Q: The target is a TfoX N-terminal domain-containing protein from Rhodobacterales: MNNQEFLEYIFEKLENLDGFSSGKMFGGYVLRRYSLPIALIFQNEIFLKADAENKSFYQDAGAEVFYYHKGGKRIEISNYKVPAEILEDDTLFEKWIMTAYEAAKRIEMKKFKYQL

The starting binder is a nanobody: QVQLQESGGGLVAAGGSLRLSCAASGNTFRIKVMGWYRQAPGKERELVASIRRRGTTVYADSVKGRFTISRDNAKNTVYLAMASLKPEDTAVYYCAASKKFIFSSYLRDTGSWKYWGQGTQVTVSS

Modelled complex:
């Protein structure tokens, strides 16, 4: 299984919702809704965007944060891995996608708020 | 519960063409993948072609360039257009379907496919 097949699997799960697109990145894909980045797809897993308001939703469900190592240091990115049991449940997965989209909208609105 | 009904099989001369159809009925909501297998006498059932709901196709090497799979999602129907038919294409052709996404590494595993048709005979005379 490769990331392109996994991306197709994700799009099929989301076919009843509008606005999704993807962009290729090194090692995977960025998933967007209405042009806002909402997830990373990497190594056949999907990591949903988080902010201060929705982070506890992911953490309470036991989702793991995305991280990598750079220069011997652990670097965390504010995206949380969707557990297999959530991914396999279309209704729960859609709920998780929507919380990521709401976070993406909040992040975008903060950019406009600070531009004068 | 999904029922699959094949049609379009028959006898055809080498070099000829046939078009198989398979209609799904029953609980057909969100059939993710449909496909065609074939089984010649004394041989194992083998994947001929598959098509995902979004249109991605896979073909057996032996039929590439000669066969075309397509589907009509609104009708839950899959088609197999067979051209340049050869005697070695002689087999019973089975329609198969799944409500689960099947990754390409599992498409040739008959256990991946939940629903099966009864089969339609294709005979290609030399």
């Amino acid at each position: 299984m490769n990331n392109q097949e996994f991306l197709e699997y994700i799009f099929e799960k989301l076919e009843n919702l509008d606005g999704f697109s993807s962009g290729k990145m090194f090692g995977g894909y960025v998933l967007r809704r209405y042009s806002l980045p909402i997830a990373l797809i990497f190594q056949n897993e999907i990591f949903l965007k988080a902010d201060a308001e929705n982070k506890s939703f992911y953490q309470d469900a036991g989702a793991e944060v995305f991280y990598y190592h750079k220069g011997g240091k652990r670097i965390e990115i504010s995206n949380y891995k969707v557990p297999a049991e959530i991914l396999e449940d279309d209704t729960l997965f859609e709920k998780w996608i929507m919380t990521a989209y709401e976070a993406a909208k909040r992040i975008e609105m903060k950019k406009f708020k600070y531009q004068l | 519960q999904v029922q699959l009904q094949e049609s379009g099989g028959g006898l055809v001369a080498a070099g000829g063409s046939l078009r198989l159809s398979c209609a799904a009925s029953g609980n057909t909501f969100r059939i993710k993948v449909m496909g065609w297998y074939r089984q010649a006498p004394g041989k194992e059932r083998e994947l001929v072609a598959s098509i995902r709901r979004r249109g991605t196709t896979v073909y057996a090497d032996s039929v590439k360039g000669r066969f075309t799979i397509s589907r009509d999602n609104a009708k839950n129907t899959v088609y197999l257009a067979m051209a340049s038919l050869k005697p070695e294409d002689t087999a019973v052709y089975y329609c198969a379907a799944s409500k689960k996404f099947i990754f390409s590494s599992y498409l040739r595993d008959t256990g991946s496919w939940k629903y099966w048709g009864q089969g339609t005979q294709v005979t290609v005379s030399s």

How does it sit?

A: It lies against an acidic helix and the neighboring loops. Numbering sequentially along each chain, binder Arg52 forms salt bridges with target Glu5 and Glu8, while binder Arg30 and Arg53 pair with target Glu15. Binder Phe101 and Phe103 rest around target Tyr9. All structures and outcomes here are computed, not measured.

Q: Take that as the working design. Binder Thr56 hydrogen-bonds to target Glu8, and binder Phe103 covers target Met1, Glu5 and Tyr9. After Thr56 to Arg and Phe103 to Tyr, how well does it bind?

A: Probably far less well, with no reliable placement on the target. Arginine may be too long for that spot, or tyrosine's hydroxyl awkward to bury.

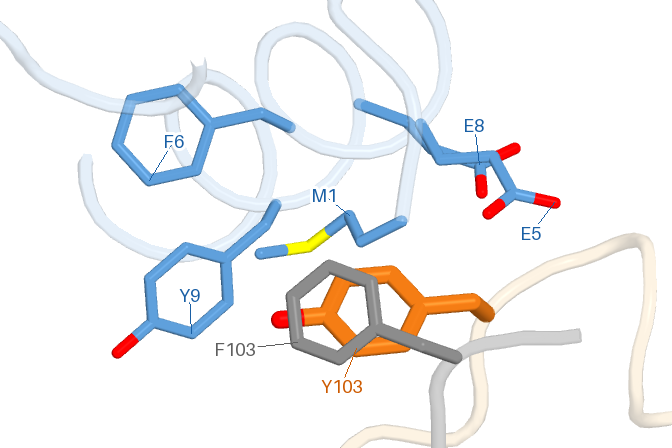
Phe103 to Tyr near target Met1, Glu5 and Tyr9, with the old side chain gray, the new one orange and target residues blue. Throughout, dashed lines are the polar contacts of just the one model drawn; the discussion ignores those that don't recur across predictions.

Q: Binder Lys32 grazes target Glu12 and Lys13, and binder Arg54 leans on target Phe11 and Glu12. Would Lys32 to Asp with Arg54 to Pro be a step backward?

A: Yes, predicted binding worsens sharply, and the pose becomes uncertain. The acidic surface may repel aspartate, and proline may distort CDR2.

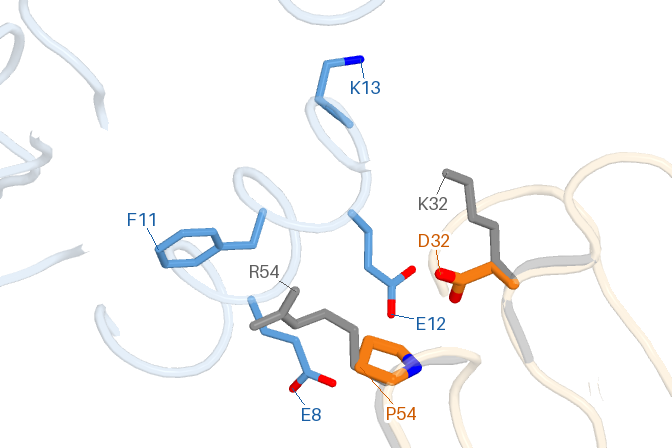
Arg54 to Pro and Lys32 to Asp, overlaid on the earlier pose beside target Phe11, Glu12 and Lys13.

Q: Would Arg52 to Lys with Arg53 to Gly help or hurt? The first arginine pairs with target Glu5 and Glu8, the second with Glu15.

A: Hurt, badly, in the prediction, which finds no convincing fit. Lysine keeps the charge but may not span both glutamates, while glycine gives up a salt bridge and could loosen the loop.

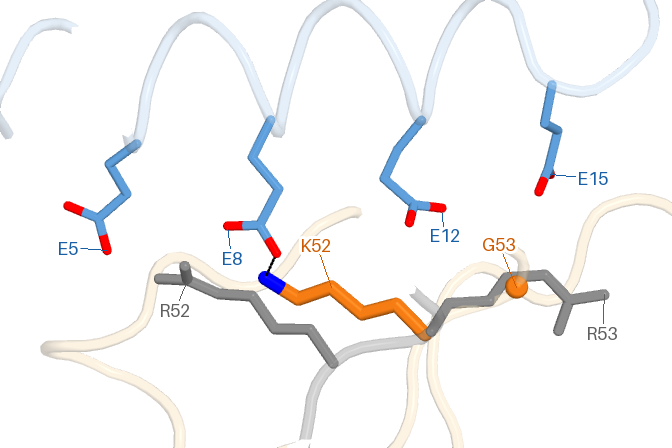
Arg52 to Lys and Arg53 to Gly near target Glu5, Glu8 and Glu15.

Q: Binder Arg53 pairs with target Glu15, and binder Arg54 lies against target Phe11 and Glu12. How is binding after Arg53 to Ser and Arg54 to Ser?

A: Probably about as good as before, so the working design stays. Ser53 only brushes target Glu12 and Glu15, while Ser54 hydrogen-bonds to target Glu8. Neither arginine seems essential, though the new bond may offset some loss.

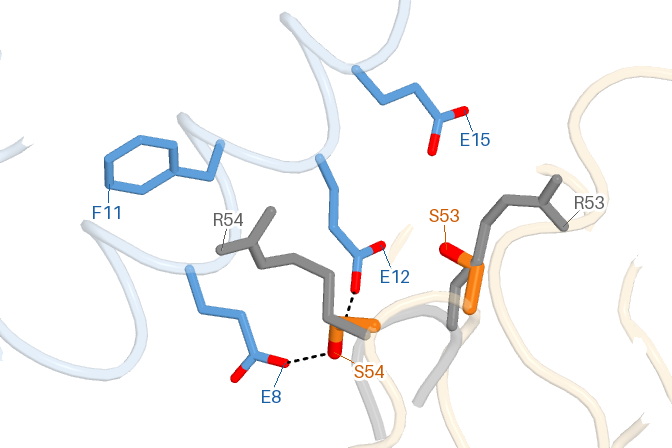
Arg53 to Ser and Arg54 to Ser near target Glu8, Phe11, Glu12 and Glu15.

Q: Would Arg54 to Ser with Phe103 to Pro be a setback? The arginine touches target Phe11 and Glu12, the ring Met1, Glu5 and Tyr9.

A: Yes, a large predicted one, leaving no dependable pose. Ser54 is tolerated in the previous variant, so suspicion falls on proline, which removes the aromatic ring and constrains the CDR3 backbone.

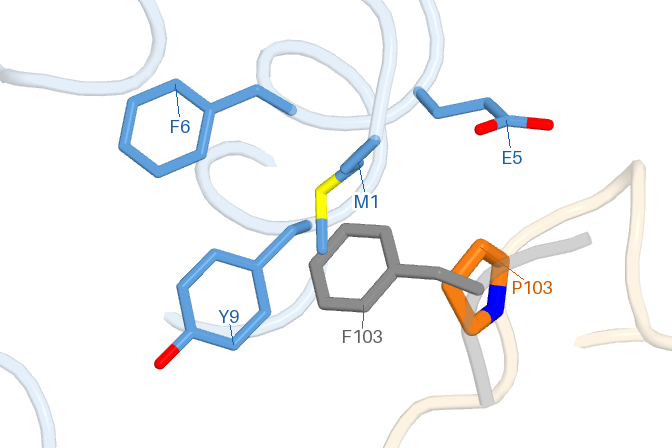
Phe103 to Pro near target Met1, Glu5, Phe6 and Tyr9.

Q: Binder Arg30 pairs with target Glu15, and binder Thr56 bonds to target Glu8. Do Arg30 to Leu and Thr56 to Lys help or hurt?

A: They are predicted to hurt greatly, and the binder's position is unresolved. Leucine cannot form a salt bridge, and lysine, like arginine earlier, may be too long for position 56.

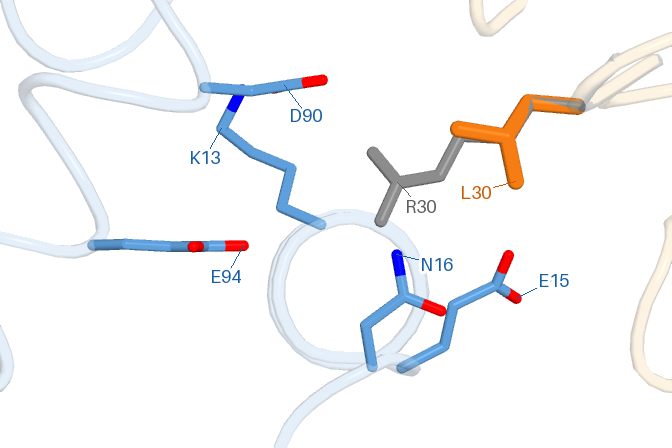
Arg30 to Leu, overlaid on the earlier pose near target Glu15, Asn16 and Asp90.

Q: Binder Lys32 skims target Glu12 and Lys13, while binder Arg52 bridges target Glu5 and Glu8. After Lys32 to Arg and Arg52 to Tyr, how well does it bind?

A: Probably far less well, with no trustworthy arrangement. Position 32 keeps its charge, so the likelier cause is losing the positive charge between the glutamates, though this variant cannot separate the substitutions.

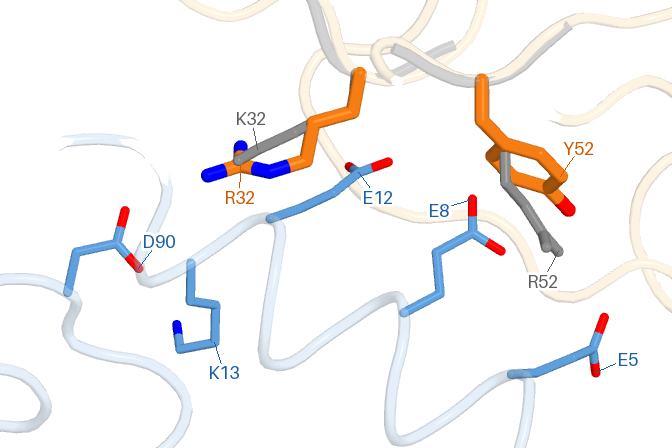
Lys32 to Arg and Arg52 to Tyr, overlaid on the earlier pose near target Glu5, Glu8, Glu12 and Asp90.

Q: Would Arg52 to Lys with Phe103 to Asp be a step backward? The arginine holds target Glu5 and Glu8, and the ring meets target Met1, Glu5 and Tyr9.

A: Yes, modelled binding falls steeply, and no clear pose emerges. Aspartate would replace a hydrophobic surface with negative charge beside target Glu5, possibly compounding lysine's shorter reach.

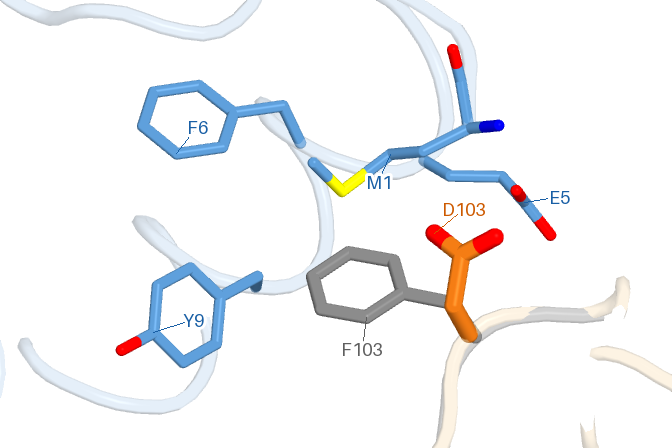
Phe103 to Asp, overlaid on the earlier pose beside target Met1, Glu5 and Tyr9.

Q: Binder Ser105 lightly touches target Met1, at the edge of that same ring's patch. Would Phe103 to Pro with Ser105 to Thr help or hurt?

A: Hurt severely, by the prediction, with no settled placement. Both variants containing Pro103 fare poorly, which suggests the proline is responsible without clearing threonine.

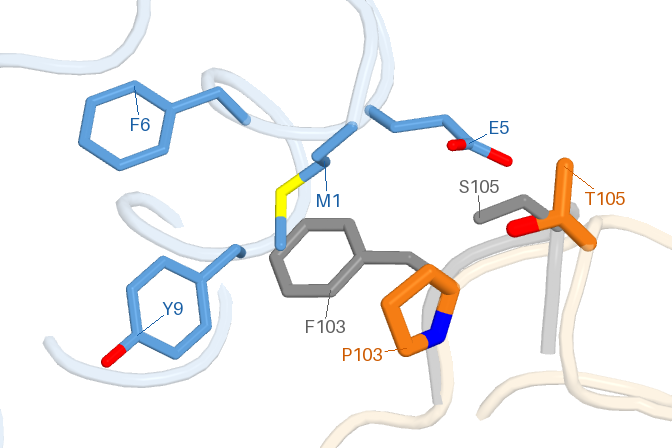
Phe103 to Pro and Ser105 to Thr near target Met1, Glu5 and Tyr9.

Q: How well does it bind after Arg52 to Phe and Arg53 to Lys, replacing the arginines that pair with target Glu5, Glu8 and Glu15?

A: Probably much less well, and its orientation is unclear. Position 53 accepts even serine in an earlier variant, so an uncharged ring facing target Glu5 and Glu8 is the more plausible problem.

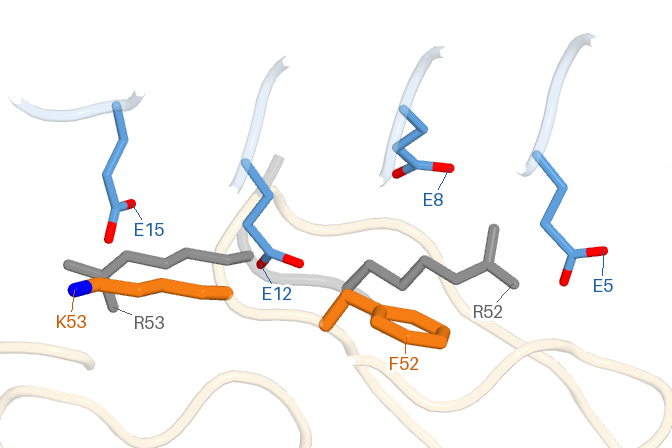
Arg52 to Phe and Arg53 to Lys near target Glu5, Glu8 and Glu15.

Q: Binder Phe101 nestles against target Glu8, Tyr9 and Glu12, and binder Arg54 against target Phe11 and Glu12. Would Arg54 to Ser with Phe101 to Tyr lose ground?

A: Yes, expected binding is far weaker, without a credible pose. Since Ser54 can be tolerated, the site around position 101 may lack room for an added hydroxyl.

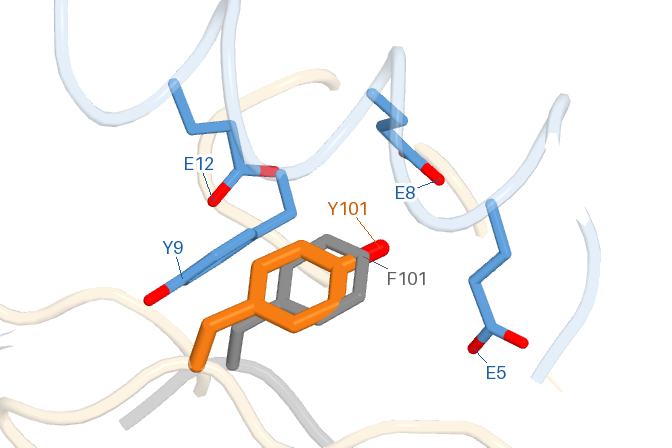
Phe101 to Tyr near target Glu8, Tyr9 and Glu12.

Q: Binder Ser104 hydrogen-bonds to target Glu5 through backbone and side chain, and binder Arg52 pairs with target Glu5 and Glu8. Would Arg52 to Ser with Ser104 to Gly help or hurt?

A: Hurt heavily, according to the prediction, which cannot place the binder reliably. Both substitutions remove side chains holding target Glu5, probably dismantling a polar anchor.

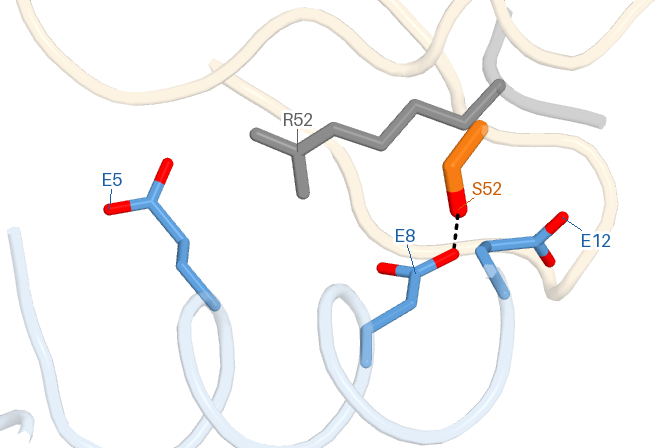
Arg52 to Ser near target Glu5, Glu8 and Glu12.

Q: How is binding after Arg54 to Met and Phe101 to Ile? The arginine contacts target Phe11 and Glu12, the ring Glu8, Tyr9 and Glu12.

A: Probably far poorer, with no well-defined complex. Branched isoleucine may not reproduce a flat ring's fit against the helix, although methionine could contribute.

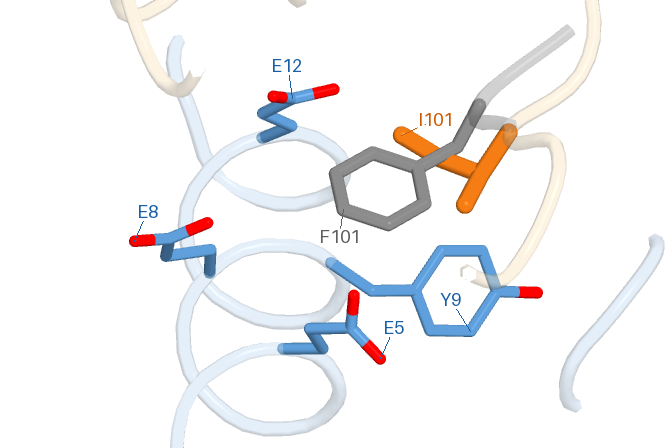
Phe101 to Ile near target Glu8, Tyr9 and Glu12.

Q: Binder Lys32 just reaches target Glu12 and Lys13, and binder Thr56 bonds to target Glu8. Would Lys32 to Arg with Thr56 to Ser be a step backward?

A: No, a predicted step forward, and this becomes the working design. Arg32 forms salt bridges with target Glu12 and Asp90 and hydrogen-bonds to that Glu12's backbone, while Ser56 keeps the bond to target Glu8. Arginine's longer reach and broader charged group may explain the gain, though serine could share the credit.

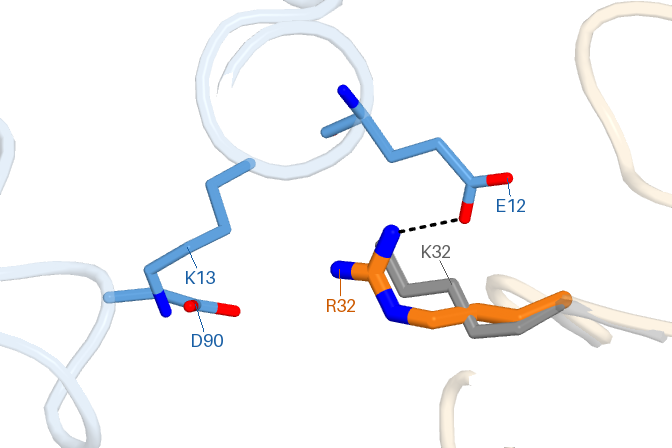
Lys32 to Arg near target Glu12, Lys13 and Asp90.

Q: Binder Arg54 still rests on target Phe11 and Glu12, and binder Ser112 has no lasting target contact. Would Arg54 to Leu with Ser112 to Ala help or hurt?

A: Help, in the prediction, and both join the working design. Leu54 touches the same residues, while Ala112 makes no steady contact. Position 54 seems not to need a charge, and leucine may suit target Phe11's ring better, but an indirect effect of alanine remains possible.

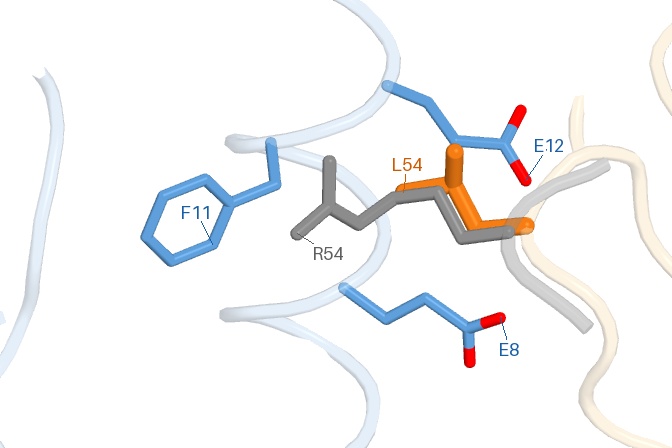
Arg54 to Leu near target Glu8, Phe11 and Glu12.

Q: Binder Arg30 now pairs with target Asp90, and binder Phe103 covers target Met1, Glu5 and Tyr9. After Arg30 to Leu and Phe103 to Val, how well does it bind?

A: Probably less well, so neither is kept. Leu30 only grazes target Asp90, and Val103 retains just target Met1, which binder Phe101 now also touches. Binder Arg32 loses its packing and backbone bond with target Glu12 and sits near the like-charged target Lys13. Binder Arg52 no longer rests against target Glu5. The lost charge and smaller side chain may together loosen the wider interface.

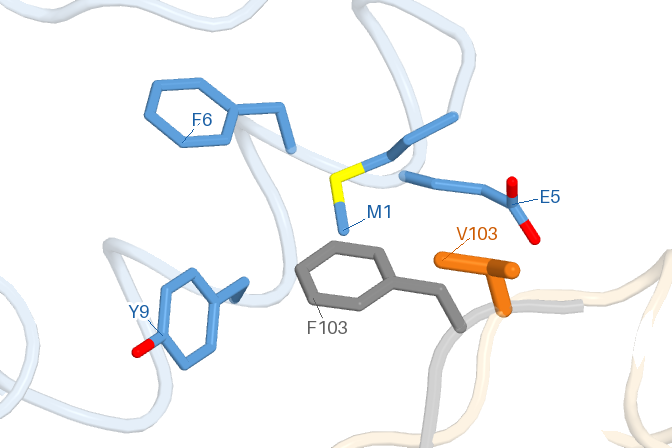
Phe103 to Val near target Met1, Glu5 and Tyr9.

Q: Binder Val33 and Asp109 make no consistent target contact. Would Val33 to Thr with Asp109 to Lys be a step backward?

A: No, predicted binding improves, and both enter the working design. Neither new residue steadily touches the target. Binder Arg53 now lies against target Glu12, while binder Arg32 loses that packing and approaches the positive target Lys13. These contacts do not clearly explain the gain, though a more positive binder may suit the acidic target.

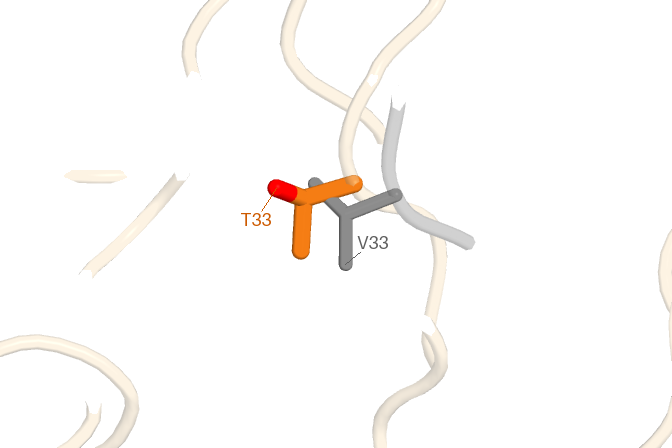
Val33 to Thr, with no target residue close enough to show.

Q: Which design comes out best overall?

A: The one carrying Lys32 to Arg, Val33 to Thr, Arg54 to Leu, Thr56 to Ser, Asp109 to Lys and Ser112 to Ala: QVQLQESGGGLVAAGGSLRLSCAASGNTFRIRTMGWYRQAPGKERELVASIRRLGSTVYADSVKGRFTISRDNAKNTVYLAMASLKPEDTAVYYCAASKKFIFSSYLRKTGAWKYWGQGTQVTVSS

It is predicted to bind far better than the start, with moderate confidence in the interface.

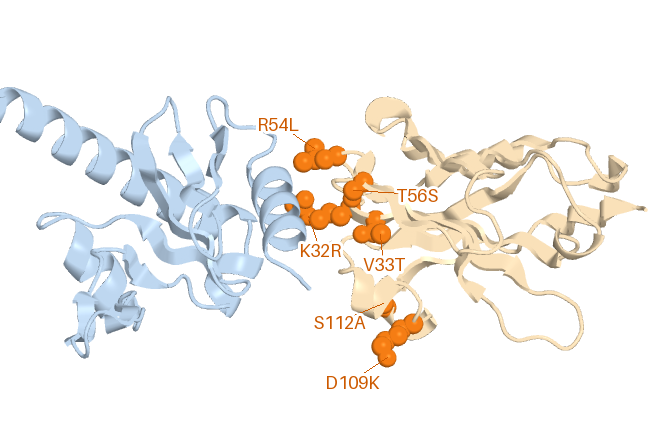
The final complex, with the target pale blue, the binder pale orange and side chains that differ from the start as orange spheres.

Q: What does this target want from a binder?

A: The predictions favor arginines facing its acidic residues: binder Arg52 at target Glu5 and Glu8, binder Arg32 at target Glu12 and Asp90, and binder Arg30 at target Glu15 and Asp90. They favor phenylalanines at binder positions 101 and 103 around target Tyr9, and small hydroxyl side chains at 56 and 104 for target Glu8 and Glu5. Binder positions 53 and 54 look more forgiving, with leucine suiting 54.

Because the substitutions come in pairs, individual roles remain inferences. Still, the predictions argue against replacing binder Arg52 or either of those rings, even conservatively, putting long side chains at 56, or adding proline or acidic residues where the loops meet the target.